The target is small ribosomal subunit protein bS16 from the Terrabacteria group.

Target sequence: MAVRIRLKRMGAKKRPFYRIVVADSRSPRDGRFIEEIGYYNPLTDPAEIKINEEKALDWMRKGAQPTESVKQLFKTTGLLEKYKSQKTNTGKNS

Starting minibinder sequence: SPEEEERADELMELRVLTAMLVRELRRAGMSPAEIVAAVRGMRGFAESERKFQIVVRLMKEAVQ

In silico complex, binder last:
């Protein structure tokens, strides 16, 4: 039942590129996943990080757990702060 | 095996996190040599010499 948000490596040898995917924690890292929600391209400067924020927030609200590498990407883009802010502002000010 | 997959997942996470850290340290102005020296100076916090040497190797690869 545990769902994780983790990186799936793509790209050629010496040219890493990562998909950000939602997968059952019991699935192999290079196996099937439920949904892709973005990507991380470390080959550019600055690194390119693309995240579908609505999907990422929805999955985390449903209990999906990001891995440490994904957490760092969420922190870098401000998404983790948005998630924590939404949990503290429920019902207060529309 | 499940154990081998878990170890591979942990190594990939460590490699990615190491590369992220090195990138930030390089952007802050640290040279590759300074980065490796700093990591070696943190040996006292490591509980496993083998794991520590893996981190040092990944840092050296990331700075190149």
């Amino acid at each position: 039942m545990a769902v994780r948000i983790r990186l799936k490596r793509m790209g050629a040898k010496k040219r890493p590129f990562y998909r950000i995917v939602v997968a059952d924690s019991r699935s192999p890292r290079d196996g099937r996943f439920i949904e892709e929600i973005g990507y991380y391209n470390p080959l550019t400067d600055p690194a390119e990080i693309k995240i579908n924020e609505e999907k990422a927030l929805d999955w985390m609200r449903k209990g999906a757990q990001p891995t440490e590498s994904v957490k760092q990407l969420f922190k870098t883009t401000g998404l983790l702060e948005k998630y924590k802010s939404q949990k503290t502002n429920t019902g207060k000010n529309s | 095996s499940p154990e081998e997959e878990e170890r591979a997942d942990e190594l990939m996470e460590l490699r990615v996190l190491t590369a992220m850290l090195v990138r930030e340290l390089r952007r802050a102005g640290m040279s590759p040599a300074e980065i490796v020296a700093a990591v070696r100076g943190m040996r006292g916090f490591a509980e496993s010499e083998r794991k520590f040497q893996i981190v040092v190797r990944l840092m050296k690869e990331a700075v190149q």

All structures and outcomes here are a model's predictions, plausible but not verified by measurement.

Problem: What do p.Met12Trp in the binder's first helix and p.Arg40Glu in its second do?

Solution: Predicted binding is stronger, so this design becomes the template, the best so far and the basis for further substitutions. Trp12 keeps methionine's contacts with target Tyr18 and Arg29 and takes over target Leu7 from binder Val16. Position 40 makes no lasting contact, so the broad ring is the likelier contributor, though neither substitution is tested alone.

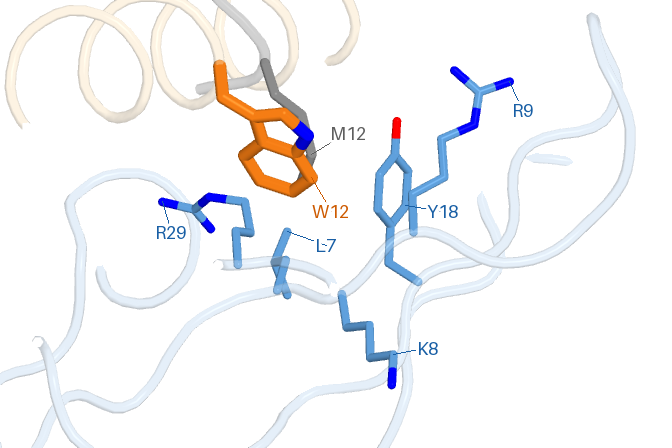
p.Met12Trp (old side chain gray, new orange) beside target Leu7, Tyr18 and Arg29 (blue). In every panel, a dashed line is a polar contact in that particular model; the discussion ignores those that don't recur across predictions.

Problem: How does the first helix respond to p.Leu17Glu with p.Arg23Ile?

Solution: Predicted affinity falls sharply, and the template stays. Binder Leu17 lies against target Glu68 and Ser69, while Arg23 hydrogen-bonds to the target backbone at Pro42 and Thr44. The variant cannot be placed reliably, but glutamate may repel Glu68, and isoleucine's side chain cannot donate hydrogen bonds.

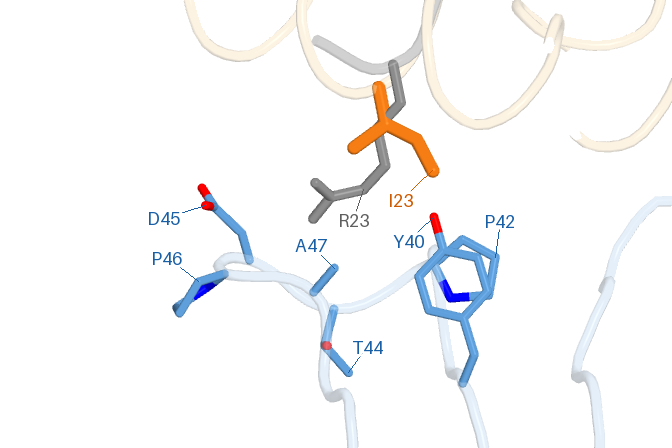
p.Arg23Ile near target Pro42, Thr44 and Ala47.

Problem: What about p.Trp12Glu with p.Arg23Tyr?

Solution: The pair is predicted to be tolerated, with no clear gain, so the template is kept. Glu12 loses tryptophan's contacts, and Tyr23 gives up arginine's hydrogen bonds, resting on target Pro16 and Pro42. The binder shifts and its Arg27 picks up the bonds to target Pro42 and Thr44, which may compensate.

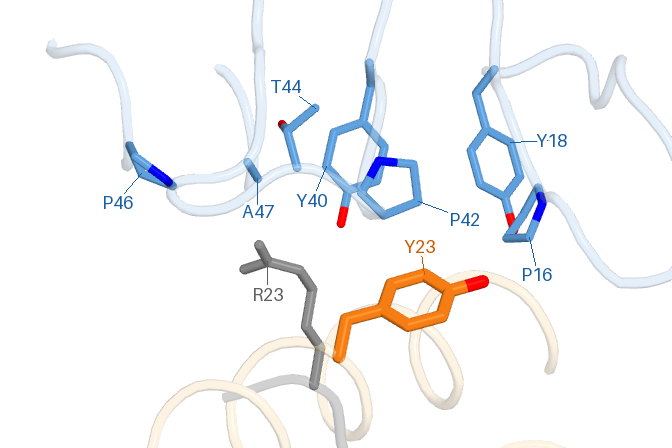
p.Arg23Tyr among target Pro16, Pro42 and Thr44.

Problem: Does p.Trp12Met with p.Val16Met, one helical turn along, help or hurt?

Solution: This design is predicted to bind much more weakly and is dropped. In the template, both positions touch target Tyr18, and Val16 also meets target Ser69. No dependable pose emerges; losing the ring while lengthening its neighbor may spoil their shared fit.

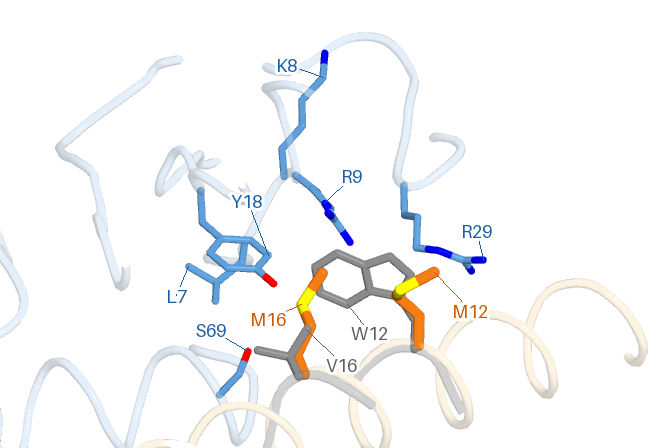
p.Trp12Met and p.Val16Met near target Leu7, Tyr18 and Ser69.

Problem: What happens when p.Asp9Leu, early in the first helix, accompanies p.Arg23Tyr?

Solution: Predicted binding is far weaker, and neither is kept. Leucine cannot preserve Asp9's salt bridge to target Arg29, and Arg23's backbone bonds are put at risk too. Tyr23 appears in a tolerated pair above, which casts suspicion on Leu9 or the combination, but the new pose is uncertain.

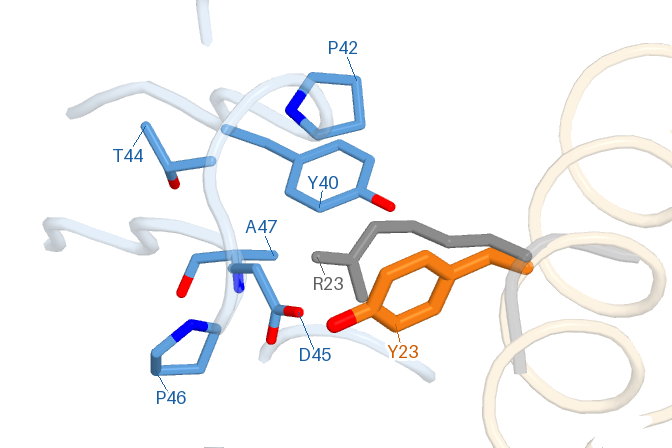
p.Arg23Tyr, overlaid on the template's pose, near target Pro42 and Thr44.

Problem: How does p.Glu13His with p.Arg23Gln fare?

Solution: These first-helix substitutions are predicted to be very damaging and are discarded. Binder Glu13 forms a salt bridge with target Arg29 and hydrogen bonds with target Thr67 and Ser69. Histidine lacks its negative charge, and glutamine lacks arginine's reach. Either could matter, as the new contacts are unresolved.

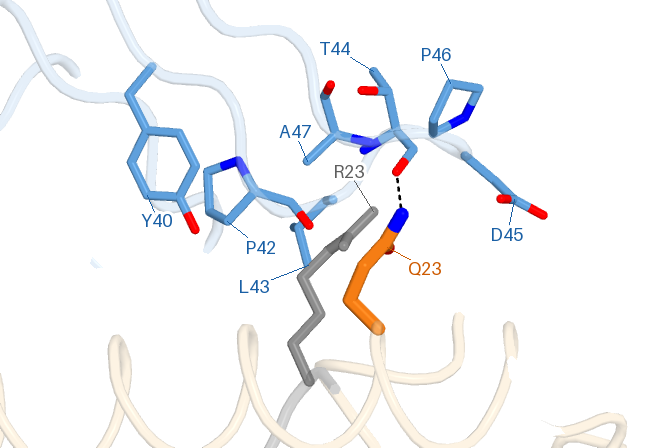
p.Arg23Gln beside target Pro42, Thr44 and Asp45.

Problem: What follows from p.Glu13Arg with p.Leu17Phe?

Solution: Predicted affinity falls steeply, leaving the template unchanged. There is no trustworthy pose, but arginine reverses a charge that paired with target Arg29, and phenylalanine may crowd target Glu68 and Ser69 where leucine fits.

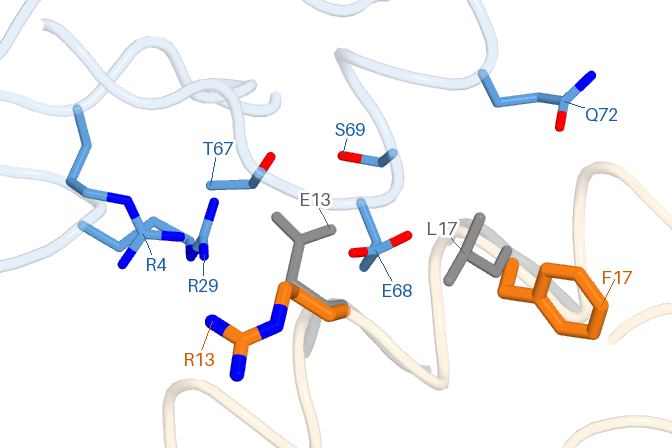
p.Glu13Arg and p.Leu17Phe, overlaid on the template's pose, near target Arg29, Glu68 and Ser69.

Problem: And p.Trp12Thr with p.Arg23His?

Solution: Predicted binding is weaker, so the template stands. The variant's placement is unclear. Threonine probably cannot span target Leu7, Tyr18 and Arg29 as tryptophan does, and histidine may fall short of the target backbone that arginine reaches.

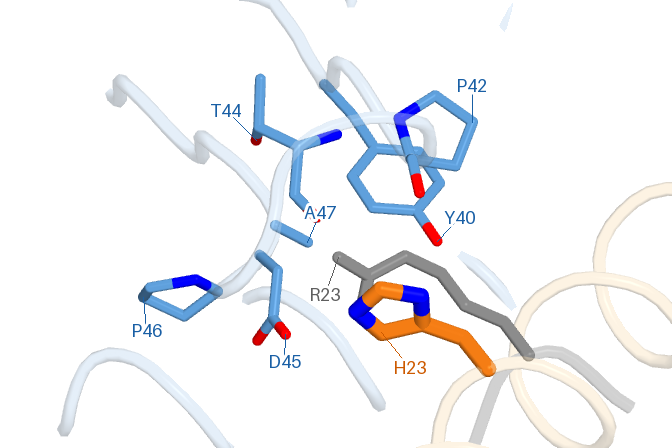
p.Arg23His near target Pro42, Thr44 and Ala47.

Problem: What comes of p.Val22Leu in the first helix and p.Ala46Phe in the loop after the second?

Solution: Predicted affinity rises greatly, making this the new template. Phe46 lies against target Glu68, where alanine has no stable contact, while position 22 stays off the interface. Binder Trp12 also gains target Arg9, and Glu13 switches its backbone partner from target Ser69 to Leu7. The added packing plausibly helps, although Leu22 may contribute indirectly.

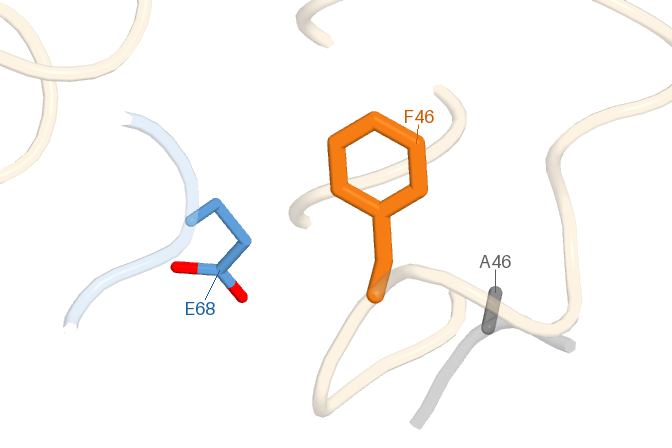
p.Ala46Phe beside target Glu68, with the old binder overlaid on the new pose.

Problem: How do two tyrosines, p.Asp9Tyr and p.Glu13Tyr, perform?

Solution: The design is predicted to bind far more weakly and is set aside. Asp9 rests against target Arg29, and Glu13 hydrogen-bonds to target Leu7, Thr67 and Ser69. Bulky rings may not fit this polar network, though no reliable pose confirms it.

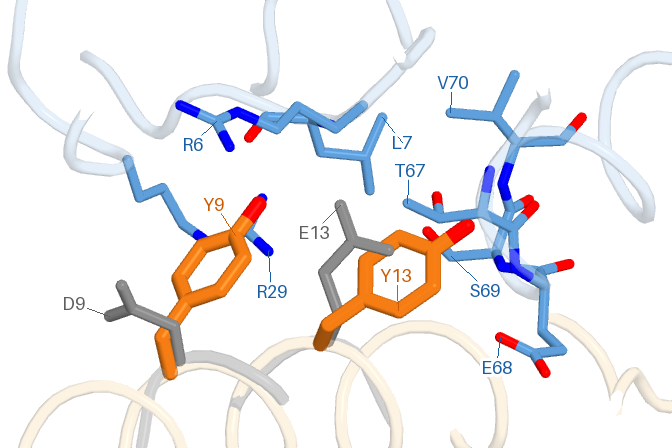
p.Asp9Tyr and p.Glu13Tyr, overlaid on the template's pose, near target Arg29, Thr67 and Ser69.

Problem: What is the effect of p.Asp9Glu with p.Trp12Tyr?

Solution: Predicted binding is much weaker, and the template remains. Glu9 leaves target Arg29 for a salt bridge with target Arg6. Tyr12 hydrogen-bonds to the target backbone at Leu7 and Arg9 but loses tryptophan's packing against Leu7 and Tyr18. The new polar bonds apparently do not repay the lost nonpolar contact.

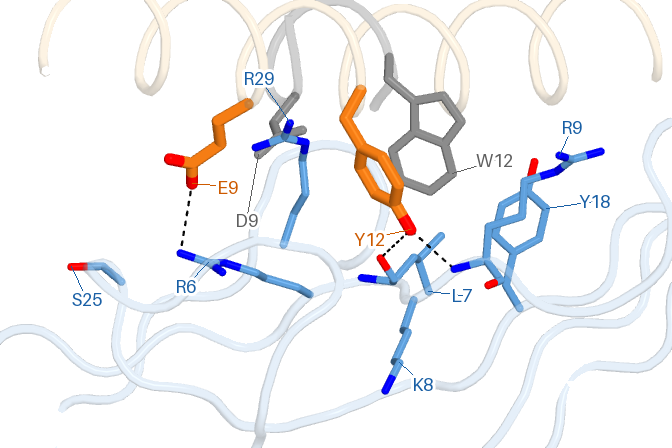
p.Asp9Glu and p.Trp12Tyr among target Arg6, Leu7, Arg9 and Tyr18.

Problem: What about p.Glu47Lys in the binder's loop and p.Lys51Arg in its third helix?

Solution: Predicted affinity falls, so neither is carried forward. Lys47 turns a like-charge encounter with target Glu68 into a salt bridge, but loses a backbone hydrogen bond there and the bridge to target Arg4. Arg51 keeps lysine's bridge to Glu68. Both positions stop packing against Glu68, and these losses may outweigh the improved charge match.

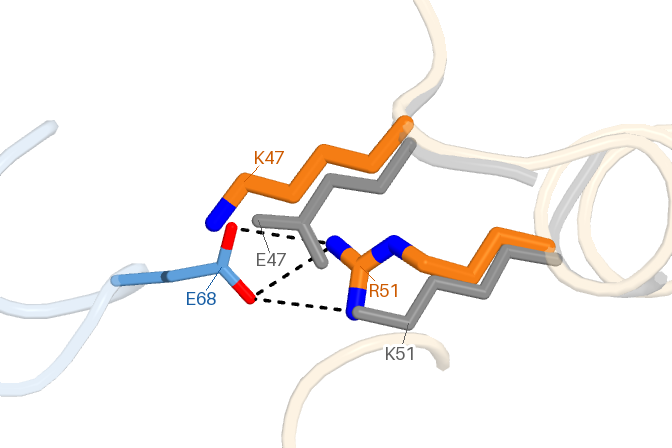
p.Glu47Lys and p.Lys51Arg beside target Glu68, with the old binder overlaid on the new pose.

Problem: How does p.Trp12Glu fare with p.Ala33Arg in the second helix?

Solution: The pair is predicted to be highly damaging and is dropped. Glu12 only grazes target Arg9, Tyr18 and Arg29 and loses Leu7, while position 33 has no lasting target partner. Losing the ring probably costs more here than in the earlier Glu12 design, which also carries Tyr23 and shifts its pose.

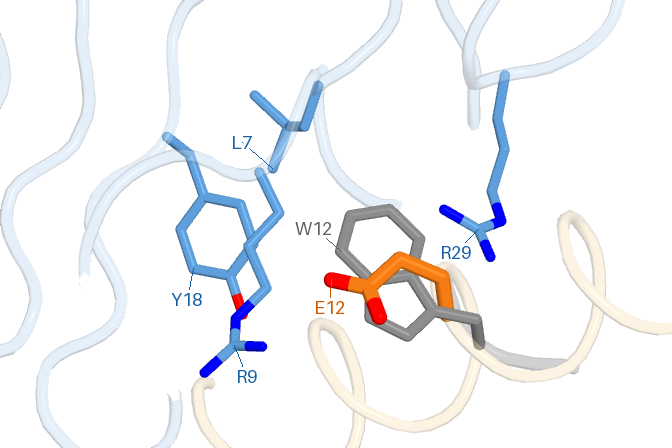
p.Trp12Glu near target Leu7, Arg9, Tyr18 and Arg29.

Problem: What do p.Glu24Met in the first helix and p.Glu61Arg in the third do?

Solution: This design is predicted to bind more tightly and becomes the template. Met24 stays against target Thr76 but loses glutamate's hydrogen bond to it, and position 61 remains off the interface. Methionine may be easier to bury than a charge, but the contacts alone do not explain the gain.

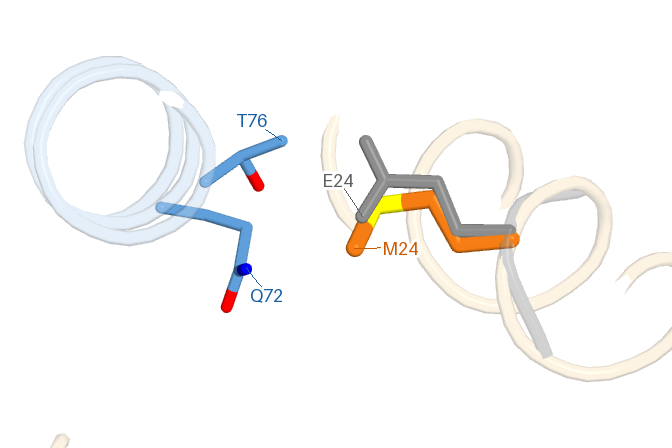
p.Glu24Met beside target Gln72 and Thr76.

Problem: Does p.Trp12Met with p.Ala33Glu help or hurt?

Solution: Predicted affinity falls sharply, and the template is retained. Met12 touches only target Leu7, giving up Arg9, Tyr18 and Arg29. Position 33 still makes no stable contact, so the missing ring is the likelier cause.

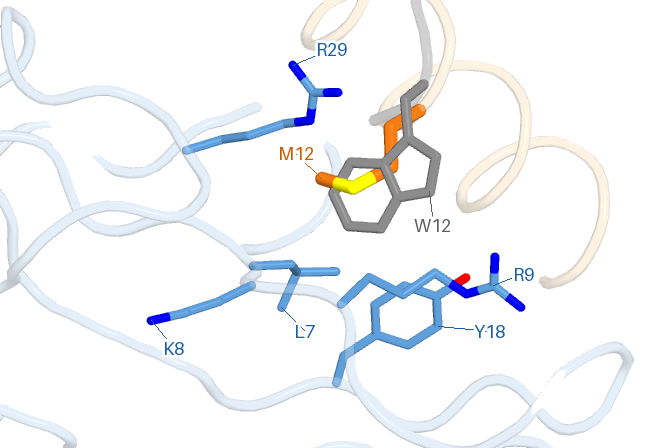
p.Trp12Met among target Leu7, Arg9, Tyr18 and Arg29.

Problem: What if p.Trp12Met comes instead with p.Ala8Glu in the first helix?

Solution: Predicted binding is again far weaker, and the design is discarded. The binder shifts, with Met12 reaching target Leu7 and Tyr18 but neither Arg9 nor Arg29. Glu8 loses alanine's faint contact with Arg29. The repeated loss suggests that methionine cannot match tryptophan's flat surface.

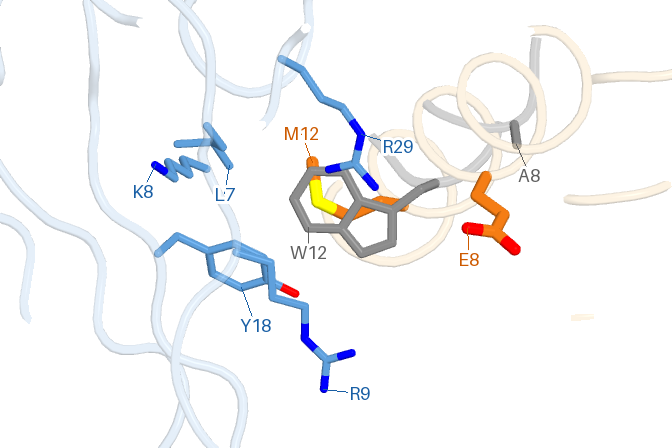
p.Trp12Met and p.Ala8Glu near target Leu7, Tyr18 and Arg29.

Problem: How does the first helix respond to p.Val16Thr with p.Arg27Phe?

Solution: Predicted binding is about the same, so the template stays. Thr16, similar in shape to valine, keeps target Tyr18 but loses Leu7. Phe27 trades a salt bridge with target Asp45 for packing against it and keeps target Pro46, perhaps an even exchange.

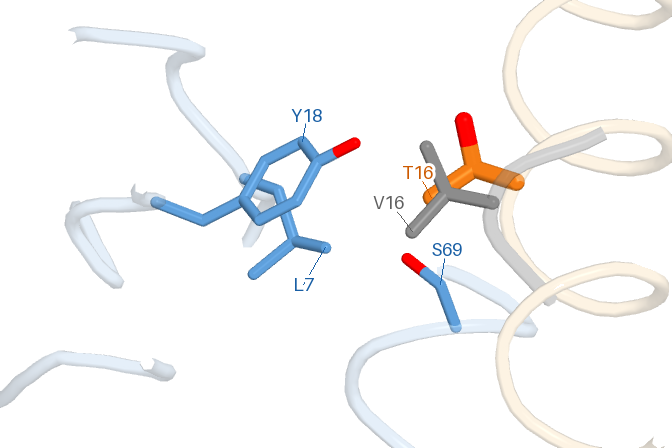
p.Val16Thr beside target Leu7, Tyr18 and Ser69.

The best design carries p.Met12Trp, p.Val22Leu, p.Glu24Met, p.Arg40Glu, p.Ala46Phe and p.Glu61Arg, and is predicted to bind far more tightly than the starting binder.

Final sequence: SPEEEERADELWELRVLTAMLLRMLRRAGMSPAEIVAAVEGMRGFFESERKFQIVVRLMKRAVQ

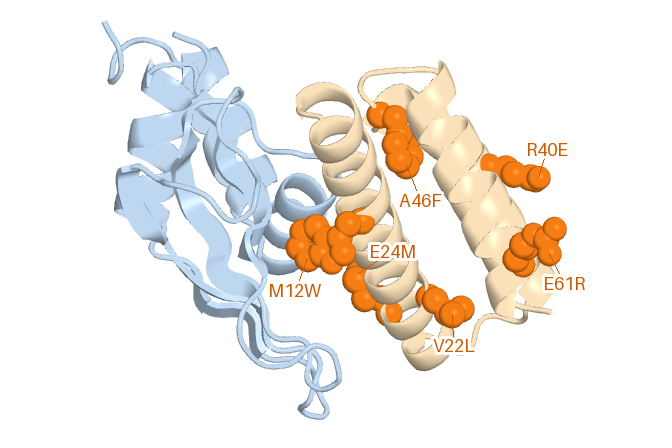
The final complex, with the target pale blue, the binder pale orange and substituted side chains as orange spheres.

The predictions favor an interface carried mainly by the binder's first helix. Trp12 spreads a broad ring over target Leu7, Arg9, Tyr18 and Arg29. Acidic Asp9 pairs with target Arg29, and Glu13 hydrogen-bonds to target Thr67 and Ser69. Compact Val16 and nonpolar Leu17, Met20 and Met24 supply packing, while long, basic Arg23 reaches the target backbone at Pro42 and Thr44. Beyond that helix, aromatic Phe46, acidic Glu47 and basic Lys51 gather around target Glu68, with Glu47 also bridging to target Arg4.

Because substitutions come in pairs, individual preferences remain inferences. The predictions generally disfavor replacing binder Trp12, putting rings or positive charge at position 13, changing Asp9 or Leu17, lengthening Val16, or sacrificing packing around target Glu68 for a better charge match.